# Reading the interface of a minibinder for polyhydroxyalkanoic acid synthase

The target is polyhydroxyalkanoic acid synthase from Xanthomonadales, or possibly one domain of it: MPSIDIQRKHGLGLKKARAVVEDIAYAMAERFEFESAWNGDTLLFERSGVRGGIVVAADSVRVHADLGFMLMLMKPAIEDEIRRHLDEHFA

The starting binder has 87 residues: SPEERREARRLTRQIHRAIRSFVRFLRRFIREHRGDPEAVRAAKDMIGTLEFIADLLDWLRGGVAVRDLRGLLRLVRSLKRAVEAAQ

Predicted starting complex, target first:
């Protein structure tokens, strides 16, 4: 089971939701040097210490990630920040 | 509370210092173990993770609880000691 598993409903439809995720992924990749790639409607991402994906549907988005051992102590703060970003972008 | 925020900032500074110290050690370790590609790869992965933690601390804007910051500081210090002992 993933360390992080957060889902949010939205009304954007698939095309707009993919565009929002692409913008988030670009910003995160620039800040944190994530490698990312689309596999269908899932944006896969990884770097040392974390790997996961953002599953995009027409009416929902789901962020899941496995956190490496050292990052688990920061899990609650990471989850709060993910929720805040989802609220801001899928409001 | 103001006291918790002050302690969190103090701990965060200590974690950054511990990470820098560990990364410096790991870079030396890499130079000294060039004939061992598995050890070099593990050391490079550790550097990447440590630098990511440092960036995350800045990005999370003090959202990490003091208890977890204390645990993280102990973890970084303990891992450095363990790698030094195994050298």
């Amino acid at each position: 089971m993933p360390s992080i598993d957060i889902q949010r409903k939205h009304g954007l439809g698939l095309k707009k939701a993919r565009a929002v995720v692409e913008d988030i992924a670009y910003a995160m990749a620039e800040r944190f040097e994530f490698e990312s790639a689309w596999n269908g409607d899932t944006l896969l991402f990884e770097r040392s210490g974390v790997r996961g994906g953002i599953v995009v549907a027409a009416d929902s988005v789901r962020v899941h990630a496995d956190l490496g051992f050292m990052l688990m102590l920061m899990k609650p703060a990471i989850e709060d920040e993910i929720r805040r970003h989802l609220d801001e972008h899928f409001a | 509370s103001p006291e918790e925020r002050r302690e969190a900032r103090r701990l965060t500074r200590q974690i950054h210092r511990a990470i820098r110290s560990f990364v410096r050690f790991l870079r030396r370790f890499i130079r000294e173990h060039r004939g061992d590609p598995e050890a070099v790869r593990a050391a490079k992965d550790m550097i990447g993770t440590l630098e990511f933690i440092a960036d995350l601390l800045d990005w999370l804007r003090g959202g990490v609880a003091v208890r977890d910051l204390r645990g993280l500081l102990r973890l970084v210090r303990s891992l450095k000691r363990a790698v030094e002992a195994a050298q």

The site includes a greasy stretch of the target's helices (F32, F69, M70, L71, M74, I78), along with strand residue V50 and the charged R31, E33, R47 and E81. The binder meets it mainly with helix 2, supported by helix 3.

All structures and binding outcomes here are predictions from modeled interfaces, not measurements. Each design is compared with the parent sequence, the best one so far.

## 1. D55K

Problem: The binder's D55, in helix 2, rests against the target's F32. Should D55K be a priority for making?

Solution: Yes, predicted binding rises, and this becomes the parent sequence. K55 keeps the F32 contact and forms a salt bridge with the target's E33, despite lying near the positive R47. Removing a negative charge beside E33 probably helps.

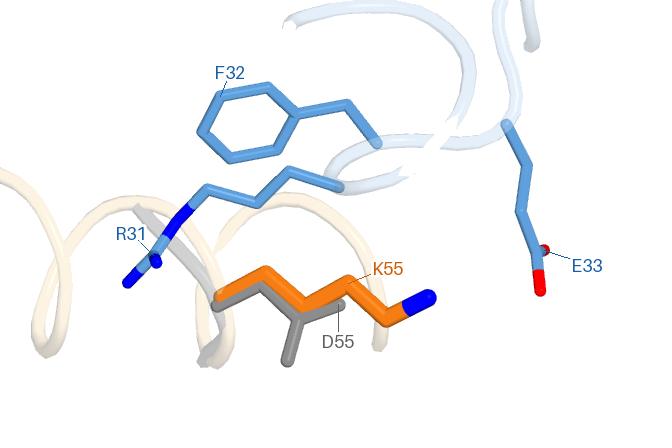
D55K near target R31, F32 and E33, with the old side chain gray, the new one orange and target residues blue. These views use one predicted model apiece and draw its polar contacts as dashes; the description keeps to bonds found in a majority of the models.

## 2. I19V and F52L

Problem: I19, in helix 1, has no lasting target contact, while F52, in helix 2, touches the target's F32, F34, R47, V50 and L71. What is the expected outcome of I19V with F52L?

Solution: Binding is likely improved, and both substitutions are carried forward. V19 stays off the interface, L52 keeps every partner except F34, and the binder's L56 reaches the target's I78. A smaller side chain may let the helix settle, though neither substitution is tested alone.

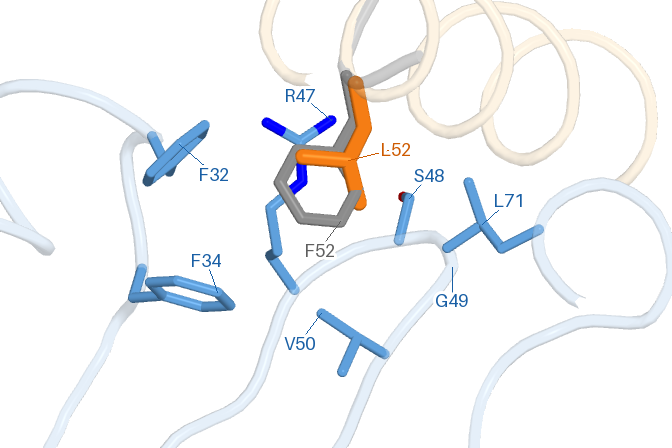
F52L among target F32, F34, R47, V50 and L71.

## 3. W59F

Problem: W59, in helix 2, lies against the target's R31, F32, E81 and H85. Would W59F make a poorer binder?

Solution: No, it is predicted to be about as good, and the parent sequence stays. F59 loses H85, and the binder's L52 and L56 shed some contacts. The smaller ring apparently covers enough of this patch.

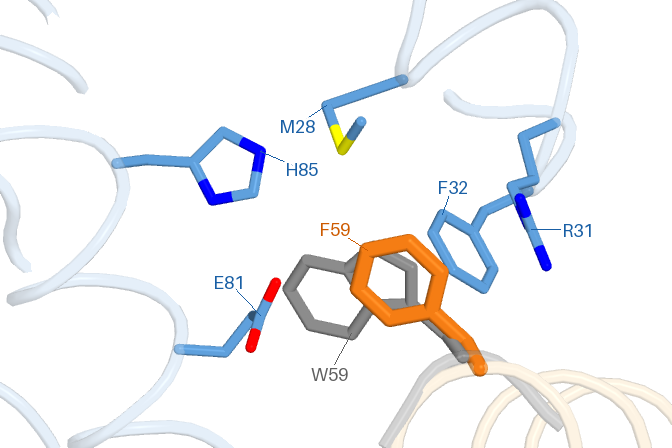
W59F beside target R31, F32, E81 and H85.

## 4. F29Y

Problem: F29, in helix 1, makes no steady contact with the target. Is the F29Y variant expected to keep, gain or lose binding?

Solution: It is likely to keep it, so the parent sequence stands. Y29 also stays clear of the target, leaving its added hydroxyl no partner there.

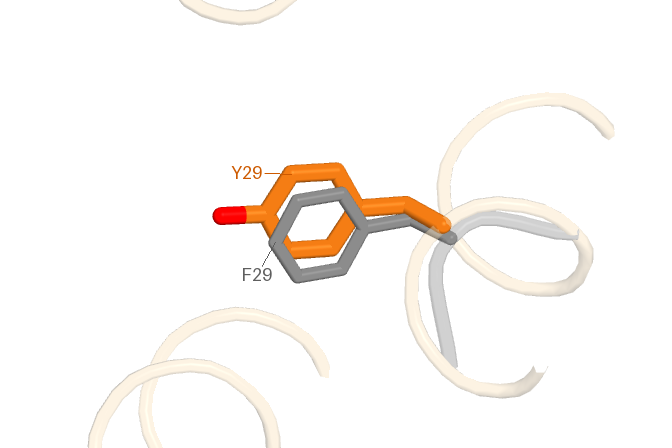
F29Y, with no target residue close enough to draw.

## 5. I53S

Problem: I53, in helix 2, sits on the target's M70, L71 and M74. Is the binder weaker or stronger with I53S?

Solution: Neither, by prediction, and I53 is retained. Serine touches only M70, but the binder's L60 and V64 pick up M74 and its L72 picks up M70. These gains may offset the lost packing.

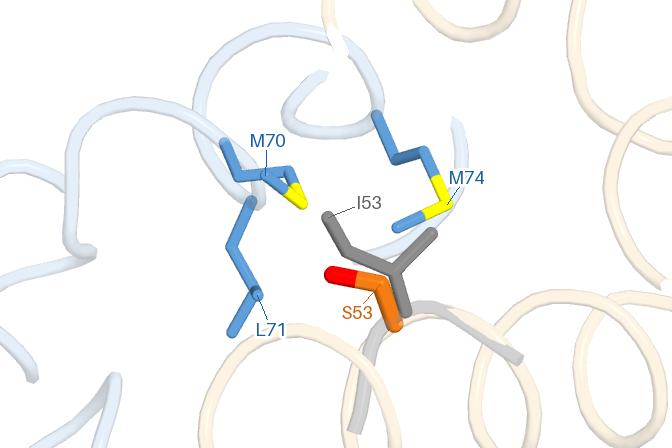
I53S facing target M70, L71 and M74.

## 6. K55M

Problem: In the current parent sequence, K55's only steady partner is the target's F32. Does K55M deserve priority?

Solution: Not particularly; predicted binding is unchanged and K55 stays. Methionine also leans on F32. Since a neutral side chain does as well, the earlier gain probably owes more to losing aspartate than to making a salt bridge.

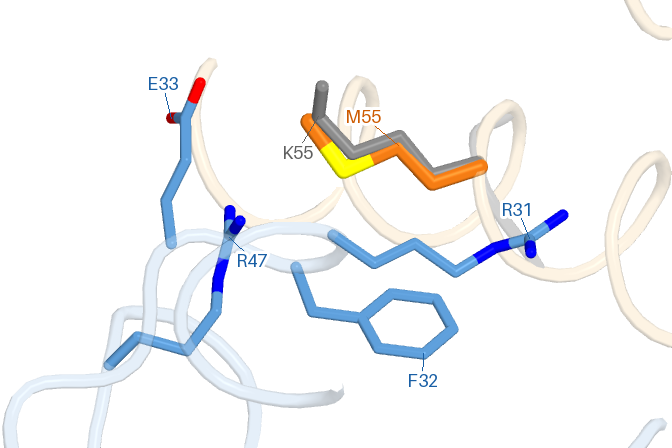
K55M near target R31, F32, E33 and R47.

## 7. L52D

Problem: The binder's L52 nestles against the target's F32, R47, V50 and L71. How should L52D compare with the parent sequence?

Solution: Binding is likely to be severely impaired, and the design is dropped. D52 forms a salt bridge with R47 but gives up all of leucine's packing, and the backbone hydrogen bond from the binder's G48 to R47 disappears. One ion pair seems poor compensation for putting a charge in a largely greasy pocket.

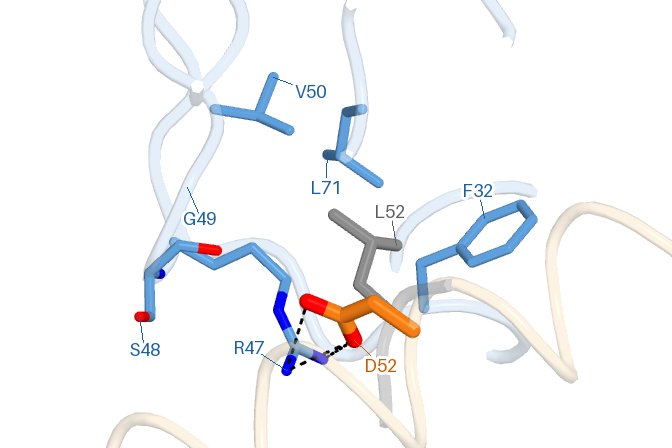
L52D among target F32, R47, V50 and L71.

## 8. L50F

Problem: L50, in helix 2, touches the target's M70. Suppose L50F were present: would binding suffer?

Solution: Yes, the model gives a poorer binder, so L50 stays. F50 still touches only M70, while the binder's L52 loses the target's L71. The ring may nudge the helix out of place without finding a new partner.

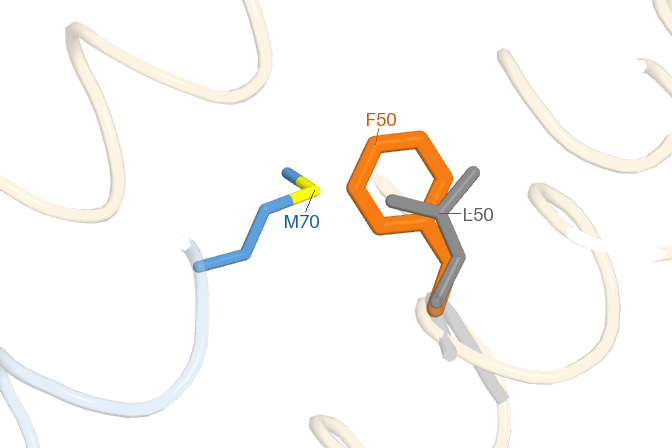
L50F next to target M70.

## 9. L56W

Problem: L56, in helix 2, is surrounded by the target's F32, L71, M74 and I78. Would you expect L56W to keep, gain or lose binding?

Solution: It is likely to lose binding and is set aside. W56 trades M74 for the target's F34, V50 and L67, but the binder's L52, W59 and V64 lose V50, H85 and A77, respectively. Tryptophan plausibly reaches farther at the cost of displacing its neighbors.

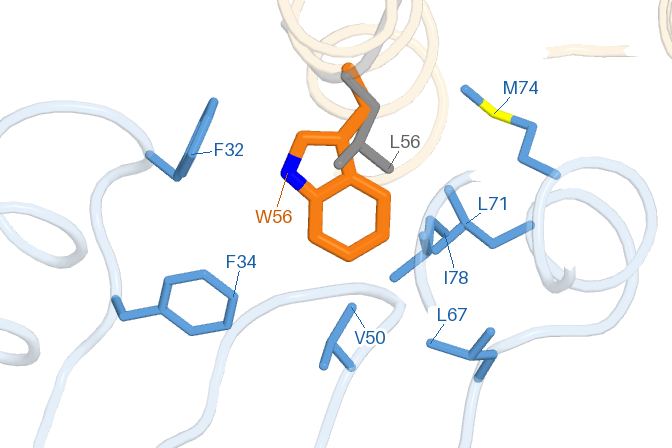
L56W among target F32, F34, V50, L67, L71, M74 and I78.

## 10. A54P

Problem: A54, within helix 2, has no regular target partner. Weaker or stronger: the binder with A54P?

Solution: Stronger, as modeled, and this is the new parent sequence. P54 makes no steady contact either, but the binder's D58 gains a salt bridge with R31, T49 reaches L71 and L60 reaches M74. Meanwhile, L52 loses V50 and L71, and I53 loses M70. Proline usually disrupts helices; here a bend may reseat this one favorably.

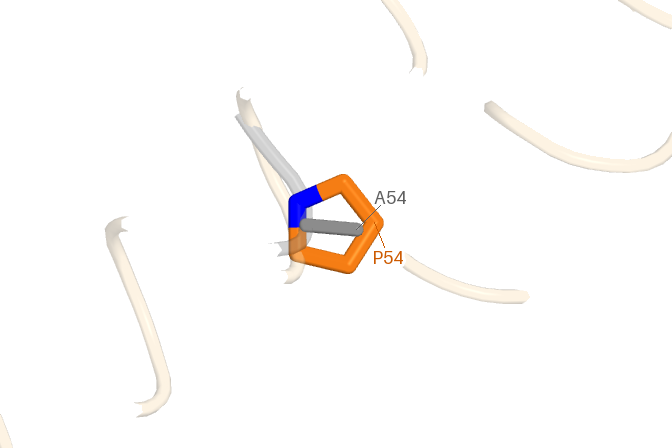
A54P, with no target residue near enough to show.

## 11. L57F and L75E

Problem: L57, in helix 2, touches the target's M74, and L75, in helix 3, touches its M70. Should L57F with L75E move up the queue?

Solution: There is no particular reason, as predicted binding holds level; neither is kept. F57 stays on M74, while E75 shifts to the target's F69 and L73. The binder's R61 gains a salt bridge with E81 as D58 loses its bridge with R31, so the changes may cancel.

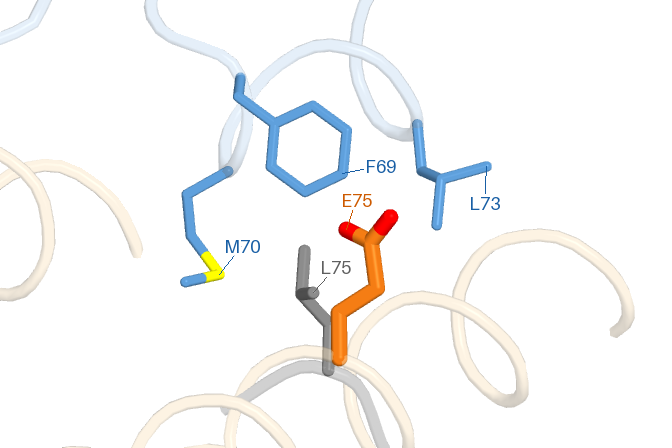
L75E near target F69, M70 and L73.

## 12. L52Q and I53T

Problem: The binder's L52 now contacts the target's F32 and R47, and I53 contacts M74. What outcome is expected from L52Q with I53T?

Solution: Binding is likely much impaired, and the pair is discarded. Q52 keeps both partners and hydrogen-bonds to the F32 backbone, but T53 only grazes M70, L71 and M74. The binder's T49 loses its hold on G49 and L71. Polarity at 52 is a reasonable suspect, given L52D and the tolerated I53S, but the two effects cannot be separated.

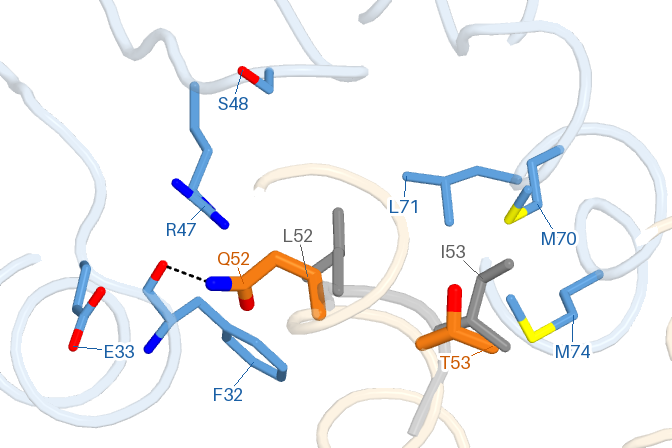
L52Q and I53T near target F32, R47, M70, L71 and M74.

## 13. L75Q

Problem: L75, in helix 3, rests on the target's M70. With L75Q alone, would the binder be poorer?

Solution: No, it is computed to be about as good, and the parent sequence remains. Q75 replaces the packing with a hydrogen bond to the M70 backbone. This position is probably exposed enough to accept polar groups.

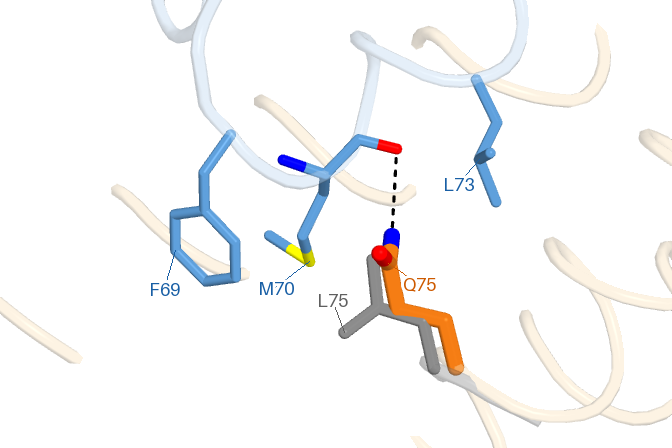
L75Q beside target F69, M70 and L73.

## 14. I53F

Problem: The binder's I53 leans on the target's M74. Is I53F expected to keep, gain or lose binding?

Solution: It is likely to lose a great deal, so I53 stays. F53 moves from M74 to M70 and L71. The binder's T49 and L56 both lose L71, and T49's hydrogen bond to the target's G49 backbone breaks. The ring seems too bulky for this gap.

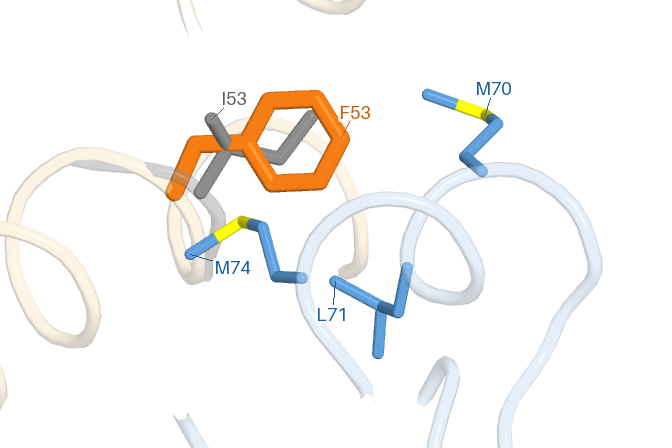
I53F against target M70, L71 and M74.

## 15. A65S

Problem: A65, in the loop after helix 2, has no steady target contact. Does A65S weaken or strengthen binding?

Solution: Neither, according to the prediction, and it is not adopted. S65 also stays off the target, and a loop can usually accommodate so small a change.

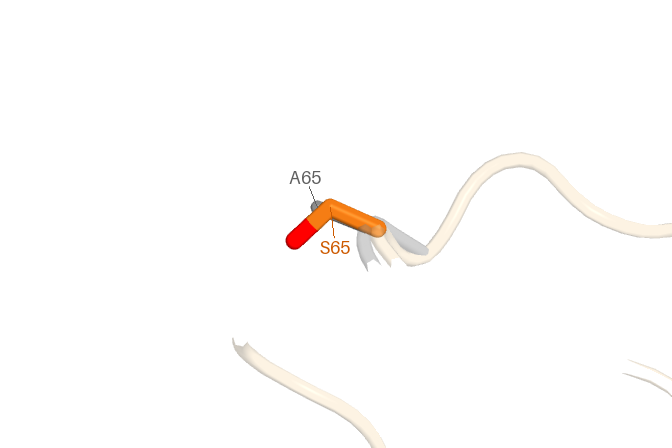
A65S, with no target residue within drawing distance.

## 16. I53K and L72M

Problem: I53, in helix 2, and L72, in helix 3, both touch the target's M74. Is I53K with L72M worth prioritizing?

Solution: No, predicted binding falls sharply, and neither is kept. K53 leaves M74 to lie against M70 and hydrogen-bond to its backbone, while M72 keeps M74 and adds L73. The binder loses the T49 hydrogen bond to G49, the D58 bridge to R31 and L60's contact with M74. A long, charged side chain may crowd position 53, though L72M could contribute.

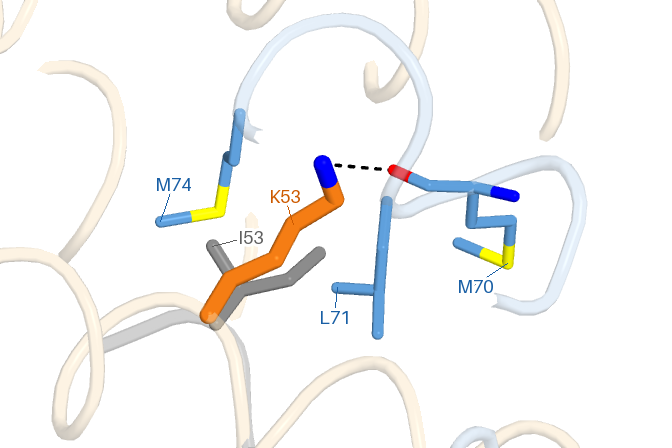
I53K near target M70, L71 and M74.

## What the predictions favor

The best design is the tenth, which carries I19V, F52L, A54P and D55K. It is predicted to bind far better than the starting binder, with a confidently modeled interface.

Its sequence is: SPEERREARRLTRQIHRAVRSFVRFLRRFIREHRGDPEAVRAAKDMIGTLELIPKLLDWLRGGVAVRDLRGLLRLVRSLKRAVEAAQ

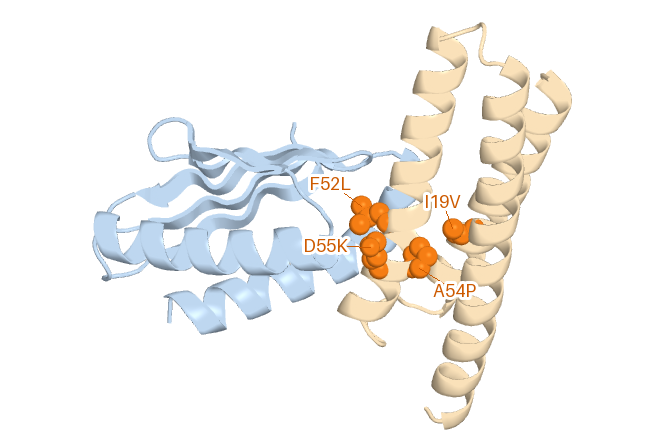
The final complex, with the target pale blue, the binder pale orange and side chains changed from the start as orange spheres.

The predictions favor a hydrophobic face on helix 2, with the binder's L52, I53, L56 and L60 covering the target's F32, L71, M74 and I78. Leucine suits positions 50, 52 and 56, and position 53 accepts isoleucine or, in an earlier parent sequence, the small serine. Either tryptophan or phenylalanine serves at 59.

Around this core, the best model has hydrogen bonds from the binder's G48 and T49 to the target's R47 and G49, and a salt bridge from D58 to R31. Lysine or methionine is preferred to aspartate at 55, proline is favored over alanine at 54, and 75 tolerates polar side chains.

The predictions argue against aspartate at 52 and against larger aromatic side chains at 50, 53 and 56. Glutamine at 52 and lysine at 53 are also suspect, although each appears only alongside another substitution.